Designing an antibody Fv against indole-3-glycerol phosphate synthase

An arginine between a leucine and a valine, in a loop rich in charged residues, marks our site on indole-3-glycerol phosphate synthase (trpC) from Aeropyrum pernix.

Target sequence: MRDSFLQKAIASAKDRTSLLEEIAGNCSPKPGRPSLSSSIREWVYRVGGAVIAEYKRCSPSAGAISTLDPVSYVQATRDASAAYSVLTEPNWFCGSIELIPYFARYKPVLAKDFIVSETQIRIAACMGASAALLIMEALTPRELQELAAAASRYGVEVLVETPDASHAVEASRLAPGSIIGVNSRDLKTLRVDYEAMLREVSKAREQLPGEVILVAESGIDSPDKALKAFKAGAQAILVGTAFMKNPQLREKILAELLQIP

Starting antibody: VH: EVQLVQSGAEVKKPGESLKISCKGSGYTFTSYWIEWVRQMPGKGLEWMGEIDPSDSYTKYEKNFKGQVTISADKSISTAYLQWSSLKASDTAMYYCARGTYWDLSPKYAFDIWGQGTLVTVSS VL: EIVLTQSPGTLSLSPGERATLSCRSSQSLVHDDSNTYLHWYQQKPGQAPRLLIYKVSNRDSGIPDRFSGSGSGTDFTLTISRLEPEDFAVYYCMQSTHYPLTFGGGTKVEIK

Computed backbone of the complex, before any changes:
């Protein structure tokens, strides 16, 4: 079977694990890491929604997105952000585990990578990450369960990224207590499809217990789109490229949230 | 416009080394694989292997593995096909082509082809 | 390794006639993602191949609608509804569902 990008990224992550062990050795998770879920719930209580700001210098499709350094990005975004999503994948996203501390001193950090081993989770926590991304499409059900259990042992929360509502429900069952992300794509156009994401978030909200945190991950580049995602049932939105290019967008989103009755 | 431009024809003797090039332009070079295809005189098309220029990840057809080296220099949007010791049986036309498209439903077809590099190996 | 068997080897026709080219695969070309990565290329003498049809039935940009592809699983067809003078060439099928990628042996479409 010919390799997809996802299969290549998984293979790369497995190769990187040996190097991660050499660099970090037997490090222990940093104490006092704040809770991603608690921060999201606090923002939802205060203003009706939470923003996860993503630091992403590159992507496979776009190449270089921004040269904005982590300190400048944090300065521009932290007051209106519940958490950071930090890319740690070096080959296609220009990320590094060494980026985590720049963000973790201010907010909970989601380590965003192709996570295939508990070593990756432990090392992210050593650097100060509060949560780790698990991509449902990259893992068997057994692997998802095992990695979620390992994350719990290291005191690391999990965000499970899923393509639609049926997978979101399954992910919540396989990894109880995890945060659930929805990232949808129009199969005909092959683009990230904001309208499909909204529909799948709404369906997932109806089927999941209210205490399950839903995160909308697709195509949010305006305050209007952010508000619609929250109305569809997301407690948080994850915004990457738009914030890398226009950091003031987050303040505009906050201003709109404060106007919600 | 999107194009792949290959280096010029080569006439070599058995045992000599050779490195031919394929330069991409008009698109984001690291977002697509580069494929290498051999066509022996009067024969059909044979897939030799491929490279992801973003990280130099390669795949080879089994009979070409160890016989050629596929590489890329993403800083100049160029892929290479290289022999350390040519054989007369290496006489062929060599094409590069653009393959996989990242983050979209890929065609996995070869949608853009270089013009070809004729390699002649004779004593 | 997937063997693609093209038939006929040579197809001798006049302009205006319908051409039907066959490609048969030794195994199913349906990928785990439900797509079938079977493609058709045209190669004229002295030229590089040109993509005509990708994923069984999708015409590439700029390919005339007289070219159509069909089939499923292991049996595939390229149809040229009315041959034009520029269509006399060699046609190859290729599969990219499985490693190694493989081409068929080609069908030469020539003027009668």
């Amino acid at each position: 079977m010919r390799d997809s990008f996802l299969q290549k990224a998984i293979a790369s992550a497995k190769d990187r694990t040996s190097l991660l062990e050499e660099i970090a050795g037997n490090c222990s998770p940093k104490p006092g890491r704040p809770s991603l879920s608690s921060s999201i719930r606090e923002w939802v209580y205060r203003v009706g929604g939470a923003v996860i700001a993503e630091y992403k210098r590159c992507s496979p499709s776009a190449g270089a997105i921004s040269t904005l350094d982590p300190v400048s990005y944090v300065q521009a975004t932290r007051d209106a952000s519940a958490a950071y999503s930090v890319l740690t994948e070096p080959n296609w996203f220009c990320g590094s585990i060494e980026l985590i501390p720049y963000f973790a001193r201010y907010k909970p950090v989601l380590a965003k990578d192709f996570i295939v081993s508990e070593t990756q989770i432990r090392i992210a926590a050593c650097m100060g990450a509060s949560a780790a991304l698990l991509i449902m499409e990259a893992l068997t059900p057994r692997e998802l369960q095992e990695l979620a259990a390992a994350a719990s042992r290291y005191g690391v929360e999990v965000l499970v990224e899923t393509p639609d509502a049926s997978h979101a429900v399954e992910a919540s069952r396989l990894a109880p207590g995890s945060i659930i992300g929805v990232n949808s794509r129009d199969l005909k156009t092959l683009r990230v499809d904001y309208e499909a994401m909204l529909r799948e978030v709404s369906k997932a909200r109806e089927q999941l217990p209210g205490e399950v945190i839903l995160v909308a991950e697709s195509g949010i580049d305006s305050p209007d789109k952010a508000l619609k995602a929250f109305k569809a049932g997301a407690q948080a939105i994850l915004v990457g490229t738009a914030f890398m290019k226009n950091p003031q967008l987050r303040e505009k989103i906050l201003a709109e949230l404060l106007q919600i009755p | 416009e999107v194009q792949l431009v290959q280096s010029g024809a080569e006439v070599k003797k058995p045992g000599e080394s050779l490195k031919i090039s394929c330069k991409g332009s008009g698109y984001t070079f690291t977002s697509y694989w580069i494929e290498w295809v051999r066509q022996m005189p009067g024969k059909g098309l044979e897939w030799m292997g491929e490279i992801d220029p973003s990280d130099s990840y390669t795949k080879y057809e089994k009979n070409f593995k160890g016989q050629v080296t596929i590489s890329a220099d993403k800083s100049i949007s160029t892929a290479y096909l290289q022999w350390s010791s040519l054989k007369a049986s290496d006489t062929a036309m060599y094409y590069c082509a653009r393959g996989t498209y990242w983050d979209l439903s890929p065609k996995y077809a070869f949608d853009i082809w270089g013009q070809g590099t004729l390699v002649t190996v004779s004593s | 390794e997937i063997v693609l068997t093209q038939s006929p080897g040579t197809l001798s026709l006049s302009p205006g006639e319908r051409a039907t080219l066959s490609c048969r695969s030794s195994q199913s070309l349906v990928h785990d993602d439900s797509n079938t990565y079977l493609h058709w290329y045209q190669q004229k003498p002295g030229q590089a191949p040109r993509l005509l049809i990708y994923k069984v039935s999708n015409r590439d940009s700029g390919i005339p609608d007289r070219f159509s592809g069909s089939g499923s699983g292991t049996d595939f067809t390229l149809t040229i509804s009315r041959l034009e003078p520029e269509d006399f060439a060699v046609y190859y099928c290729m599969q990219s569902t499985h490693y190694p990628l493989t081409f068929g042996g080609g069908t030469k479409v020539e003027i009668k």

All structures and outcomes below are predictions from a model, and none has been checked by experiment. Antibody residues carry H: for the heavy chain or L: for the light chain, and target residues have no prefix. Numbering is sequential along each chain. Each variant is made from, and compared with, the template, meaning the best design so far. The first template is the starting antibody, which has no reliable placement on the target.

1. H:Thr28 to Ser with H:Trp102 to Tyr leaves the modelled interface as poor as before. The mutations trim side chains in CDR-H1 and CDR-H3, but without a trustworthy pose we cannot assign contacts. Neither is kept.

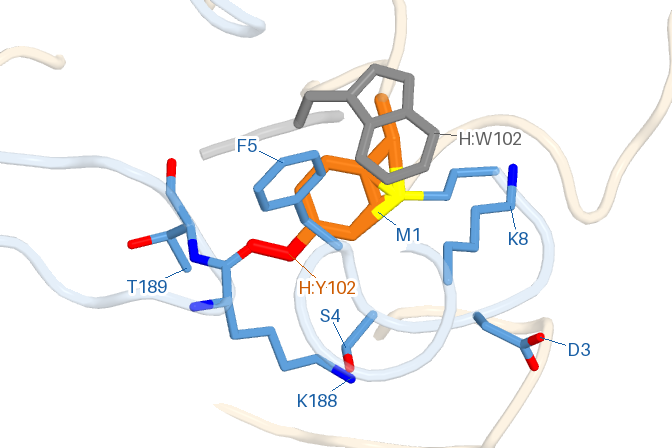
H:Trp102 to Tyr near Phe5, Lys188 and Thr189, with the old side chain gray, the new one orange and target residues blue. The close-ups each come from a single predicted structure, whose polar contacts are dashed; a bond that most other predictions lack is treated as absent in the text.

2. H:Thr28 to Ser, H:Asp52 to Tyr and L:Ser96 to Asp bring no computed gain. CDR-H2 loses a carboxylate and CDR-L3 gains one, yet placement remains uncertain and the template stays.

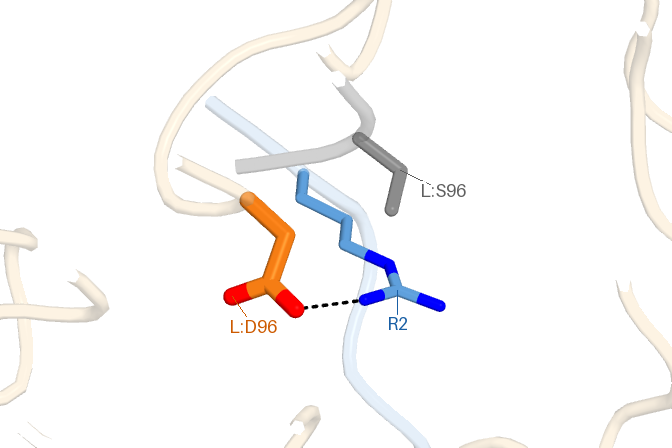
L:Ser96 to Asp, shown with Arg2.

3. H:Tyr108 to Ser with L:His98 to Phe fares just as poorly in the calculation. Removing a ring from CDR-H3 and making one in CDR-L3 less polar does not settle the pose, and both are dropped.

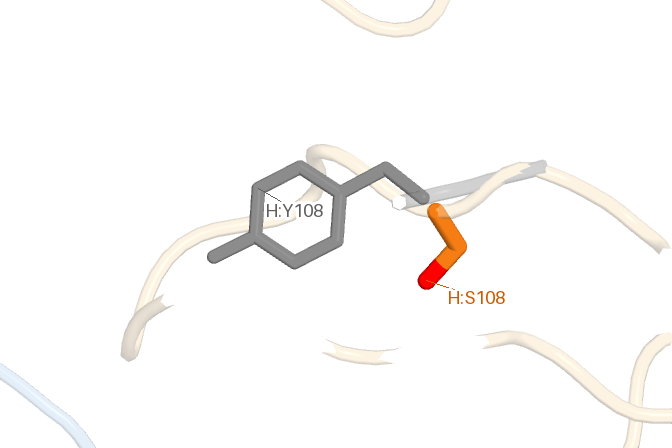
H:Tyr108 to Ser, with the old binder overlaid on the new pose and no target residue nearby.

4. H:Thr28 to Ser, H:Asp103 to Glu and L:Ser96 to Asp leave the modelled interface equally poor, but this variant becomes the template. It carries a longer acid in CDR-H3 and a new one in CDR-L3, still without dependable contacts.

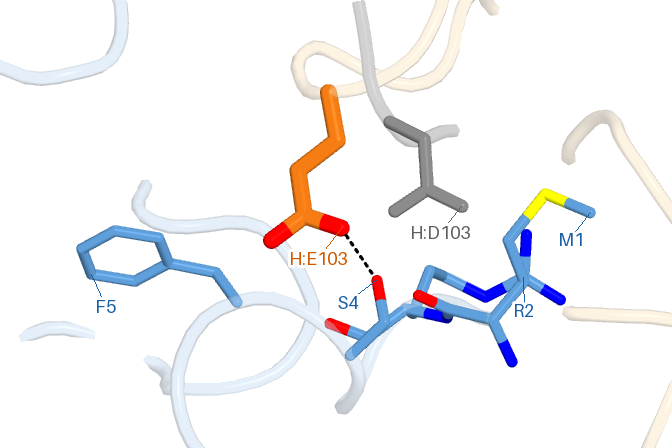
H:Asp103 to Glu, overlaid near Met1, Arg2 and Phe5.

5. H:Glu103 to Asp makes no computed difference. Neither length of acidic side chain defines a pose, and the template keeps glutamate.

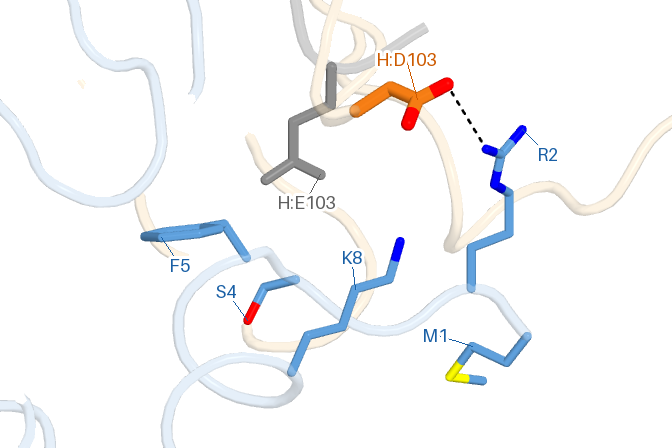
H:Glu103 to Asp, with Arg2, Phe5 and Lys8.

6. L:Leu101 to Gln leaves the modelled interaction about the same. The complex is as uncertain with an amide at this CDR-L3 position as with a hydrocarbon, and leucine stays.

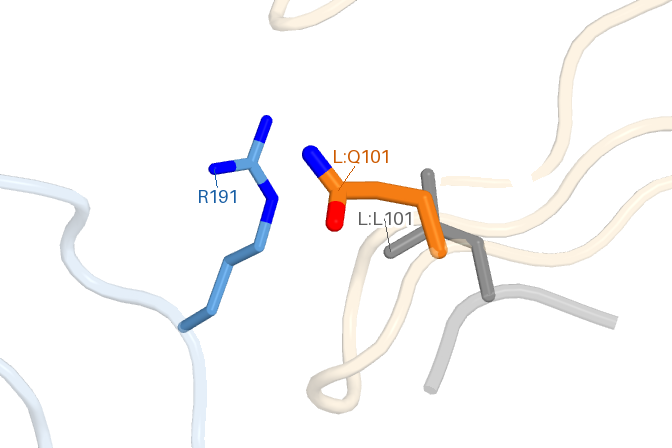
L:Leu101 to Gln beside Arg191.

7. H:Glu103 to Asp, L:Asp96 to Gly and L:Tyr99 to Trp are, as a set, neither favored nor disfavored by the calculation. A more flexible CDR-L3 with a larger ring still cannot be placed reliably, and the template is unchanged.

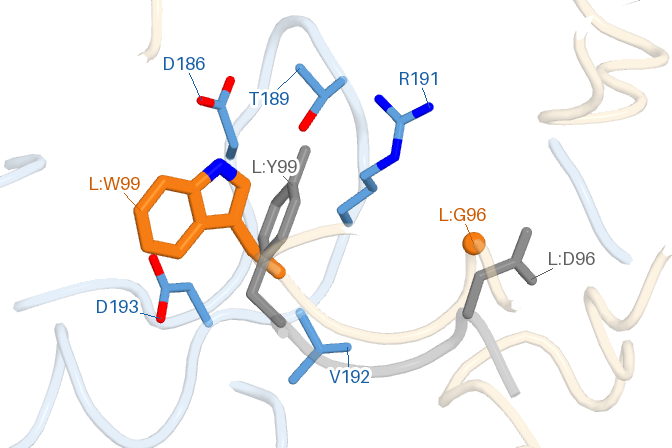
L:Tyr99 to Trp and L:Asp96 to Gly, with Thr189, Arg191 and Val192.

8. With L:His31 to Phe, the modelled interface improves, giving a new template. A credible pose appears, in which this CDR-L1 phenylalanine only grazes Ser61, Arg185, Leu190 and Lys245. A nonpolar ring may settle the loop better than imidazole does, but such light contacts do not explain the gain.

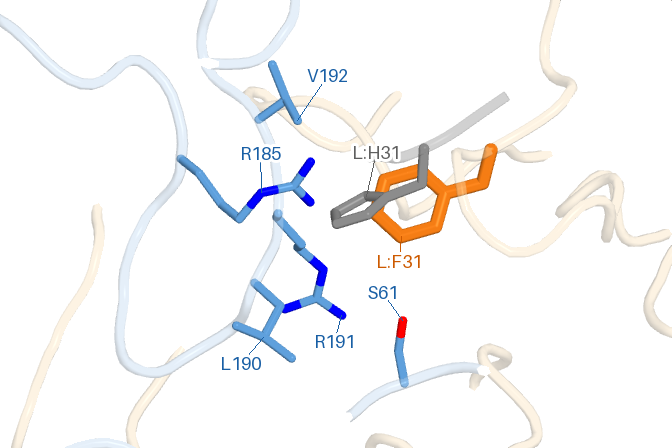
L:His31 to Phe, with Ser61, Arg185 and Leu190.

9. H:Ser54 to Asp, H:Glu103 to Asp, L:Asp96 to Gly and L:Thr97 to Tyr make the modelled interaction stronger, and all are carried forward. L:Tyr97 keeps threonine's backbone hydrogen bond with Val192, while adding a hydrogen bond to Arg185 and packing against Arg191 and Val192. L:Gly96 preserves a backbone bond to Arg191, which needs no side chain. H:Asp54 brushes Met1 as well as Arg2, and H:Asp103 gives up a faint contact with Lys8. Elsewhere, H:Tyr108 engages Arg191 and the Thr189 backbone, H:Leu104 meets Trp92, and L:Asp32 loses a backbone bond to Lys245. Tyrosine's ring and hydroxyl plausibly help, but no mutation is tested alone.

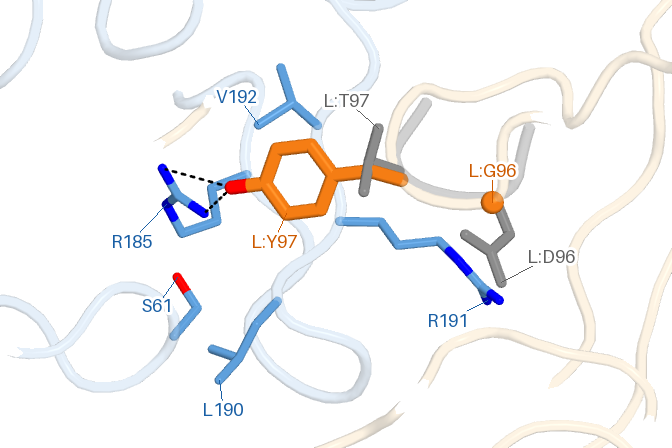
L:Thr97 to Tyr and L:Asp96 to Gly, with Arg185, Arg191 and Val192.

10. With H:Leu104 to Trp, the modelled interface deteriorates sharply, and the mutation is discarded. The CDR-H3 leucine rests against Phe5 and Trp92, whereas tryptophan leaves the antibody without a reliable pose. The indole is probably too bulky for the space beside these rings.

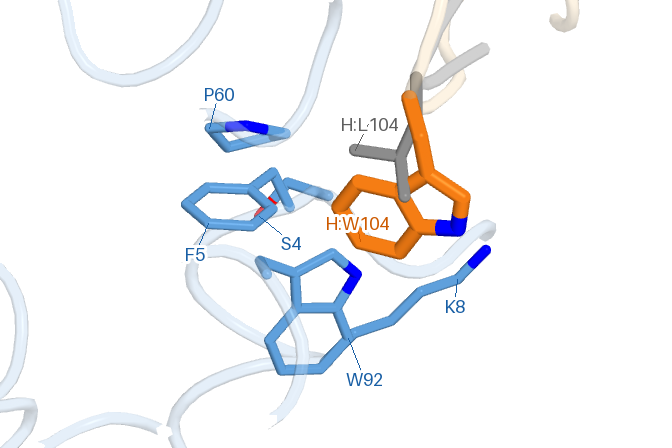
H:Leu104 to Trp, with Phe5, Pro60 and Trp92.

11. H:Leu104 to Ser with L:Ser34 to Glu is favored by the calculation and becomes the template. In CDR-L1, L:Ser34 merely skims Ala62. Glutamate reaches further, lying against Ile65, Ser66 and Lys245, hydrogen bonding to the side chain and backbone of Ser66, and forming a salt bridge with Lys245. H:Ser104 abandons Phe5 and Trp92, and L:Tyr37 loses its bond to the Ser61 backbone. The leucine's packing thus appears dispensable, although either mutation could supply the gain.

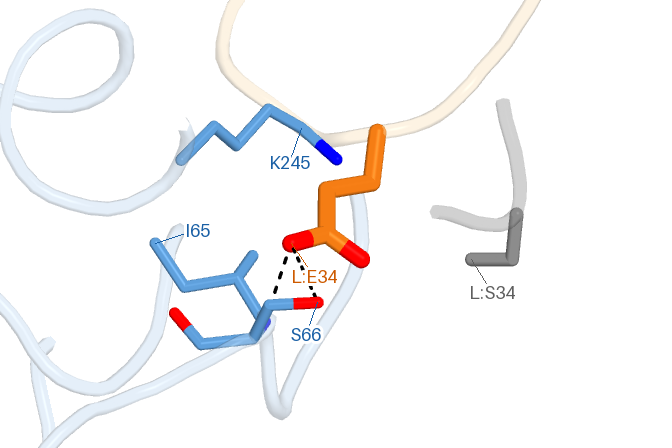
L:Ser34 to Glu, overlaid near Ile65, Ser66 and Lys245.

12. H:Trp33 to Thr, H:Tyr101 to Glu, L:Glu34 to Ile and L:Tyr97 to Ile change the modelled interaction little and are not kept. The heavy-chain mutations remove contacts with Thr189 and Arg2, respectively. L:Ile34 trades glutamate's polar network for packing against Ala62. L:Ile97 loses hydrogen bonds to Arg185 and Leu190, but leans on Arg191 and retains the backbone pairing with Val192. Among other shifts, H:Asp54 engages Arg2, while H:Lys62 approaches the like-charged Arg199. The contacts do not explain why so many losses cost so little.

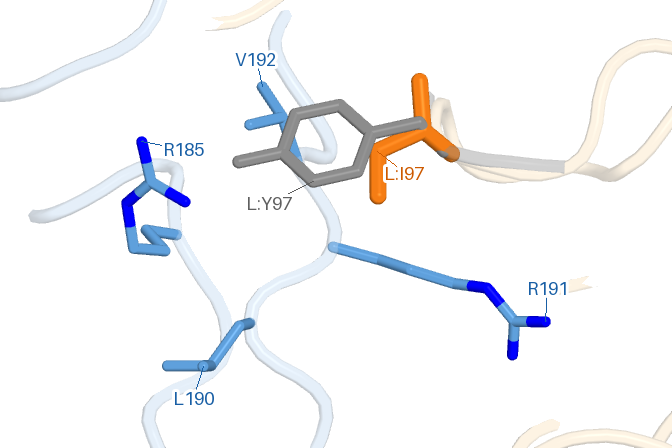
L:Tyr97 to Ile, with Arg185, Arg191 and Val192.

13. With H:Lys107 to Glu, L:Ser28 to Glu, L:Val30 to Glu, L:Asp33 to Glu and L:Glu34 to Gly, the modelled interface improves, and the template takes them all. Unlike valine, L:Glu30 reaches Lys245, taking over the salt bridge lost as L:Glu34 becomes glycine. Where L:Asp33 bonds to Ser61 and touches Ala62, the longer L:Glu33 bonds to Ser59 and Ser61 and forms a salt bridge with Arg185. H:Trp102 gains packing with Ser61, and L:Phe31 with Asp221. Positions H:107 and L:28 make no lasting contact before or after. Better placement of the CDR-L1 acids is a likely reason, though individual contributions cannot be separated.

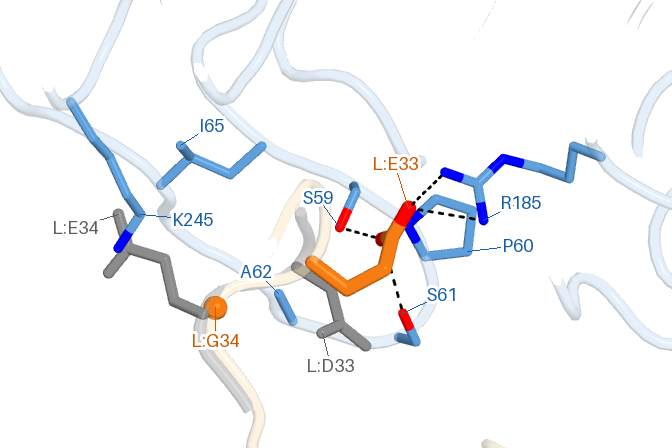
L:Asp33 to Glu and L:Glu34 to Gly, with Ser59, Ser61, Arg185 and Lys245.

14. L:Glu33 to Gln makes the modelled interaction weaker, so glutamate stays. The neutral amide leaves Ser59, Ser61 and Arg185 for Ile65 and Lys245. H:Trp33 and H:Asp52 also lose hold of Lys188, although H:Lys59 gains a salt bridge with Asp193. Since glutamine and glutamate are similar in size, charge probably helps position this loop.

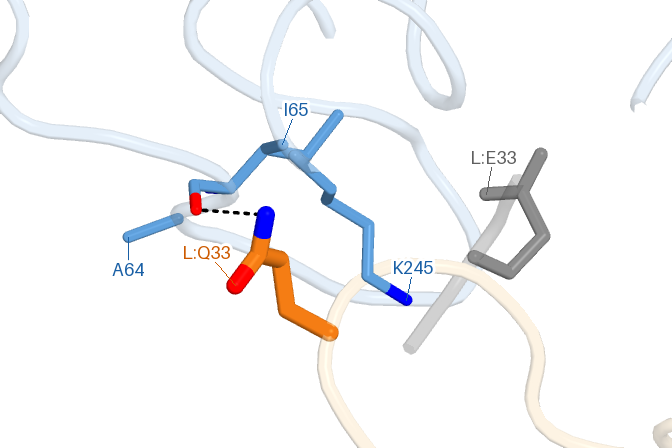
L:Glu33 to Gln, overlaid near Ala64, Ile65 and Lys245.

15. H:Ser31 to Asp has little computed effect and is not adopted. This CDR-H1 serine only brushes Arg2, and aspartate adds a glancing contact with Met1 but no salt bridge. Elsewhere, gains such as H:Lys59 pairing with Asp193 may offset lost contacts with Ser61.

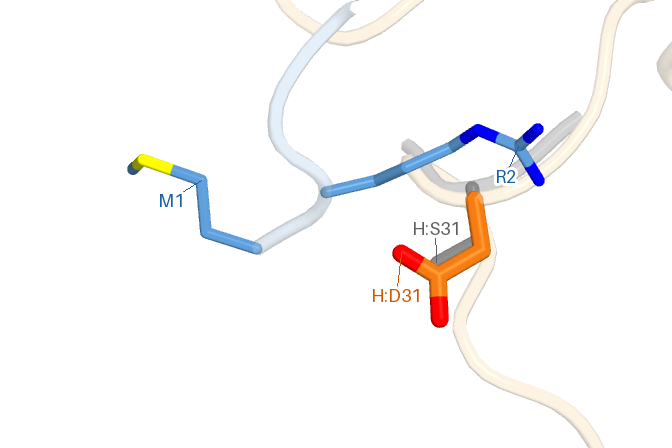
H:Ser31 to Asp beside Met1 and Arg2.

16. H:Ser31 to Asp with L:Glu28 to Ser leaves the modelled interface roughly level, and the template stands. H:Asp31 again just skims Arg2, and position L:28 stays out of steady contact. L:Phe31 shifts from Asp221 to Arg185 and Gly219, while L:Glu33 loses its salt bridge with Arg185, suggesting that this bridge alone does not account for the glutamate's value.

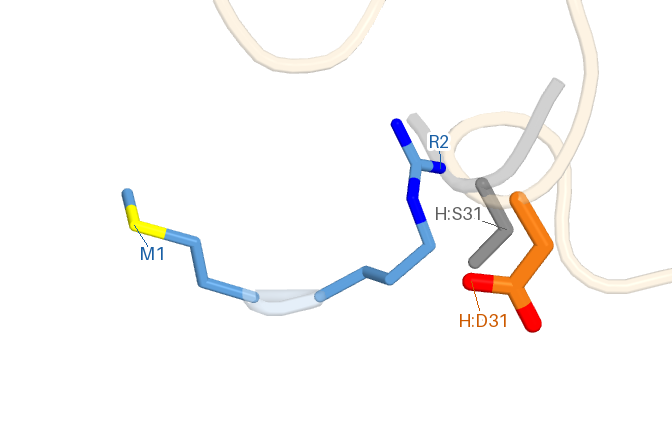
H:Ser31 to Asp, shown with Met1 and Arg2.

17. L:Asn35 to Tyr comes out about even in the calculation and is not kept. Asparagine bonds to the Ser61 backbone, whereas tyrosine bonds to the Ala62 backbone and lies against both residues. Despite added contacts from L:Phe31 to Ala242 and Asn246, this looks like an exchange of comparable arrangements.

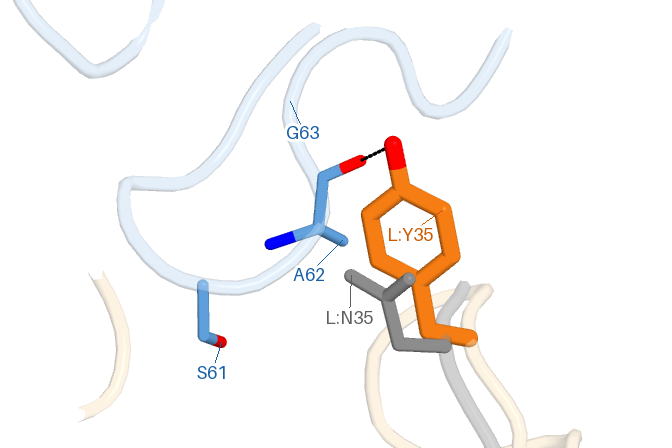
L:Asn35 to Tyr, with Ser61, Ala62 and Gly63.

The best design overall is variant 13, whose interface is confidently predicted and far better in the calculation than that of the starting antibody.

Final antibody: VH: EVQLVQSGAEVKKPGESLKISCKGSGYSFTSYWIEWVRQMPGKGLEWMGEIDPDDSYTKYEKNFKGQVTISADKSISTAYLQWSSLKASDTAMYYCARGTYWDSSPEYAFDIWGQGTLVTVSS VL: EIVLTQSPGTLSLSPGERATLSCRSSQELEFDEGNTYLHWYQQKPGQAPRLLIYKVSNRDSGIPDRFSGSGSGTDFTLTISRLEPEDFAVYYCMQGYHYPLTFGGGTKVEIK

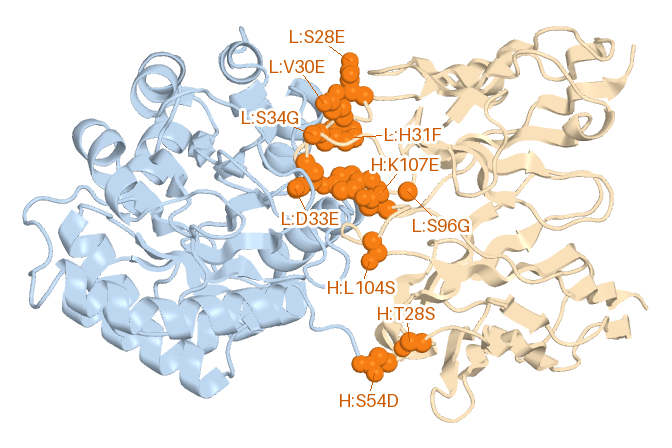
The final complex, with the target pale blue, the binder pale orange and side chains that differ from the start as orange spheres.

What does this target want? The predictions favor a binder that grips the loop from Arg185 to Asp193. Arg191 is surrounded by H:Tyr108, L:Tyr99 and L:Leu101, with a salt bridge from H:Glu50 and a backbone bond from L:Gly96. The backbones of L:Tyr97 and L:Tyr99 pair with Val192. Lys188 meets the acids H:Asp52 and H:Asp55 and the rings of H:Trp33 and H:Tyr57, while H:Lys59 complements Asp186. H:Trp102 covers Phe5, Pro60, Ser61 and Leu190. Most of these roles are read from the final model rather than from isolated mutations.

In CDR-L1, single mutations show a computed preference for phenylalanine over histidine at L:31 and glutamate over glutamine at L:33. The favored arrangement directs acids at L:32 and L:33 toward Arg185, and another at L:30 toward Lys245. The predictions argue against neutralizing L:Glu33 or placing bulky tryptophan at H:104, where serine suffices, and they show no benefit from an extra acid at H:31 on the rim.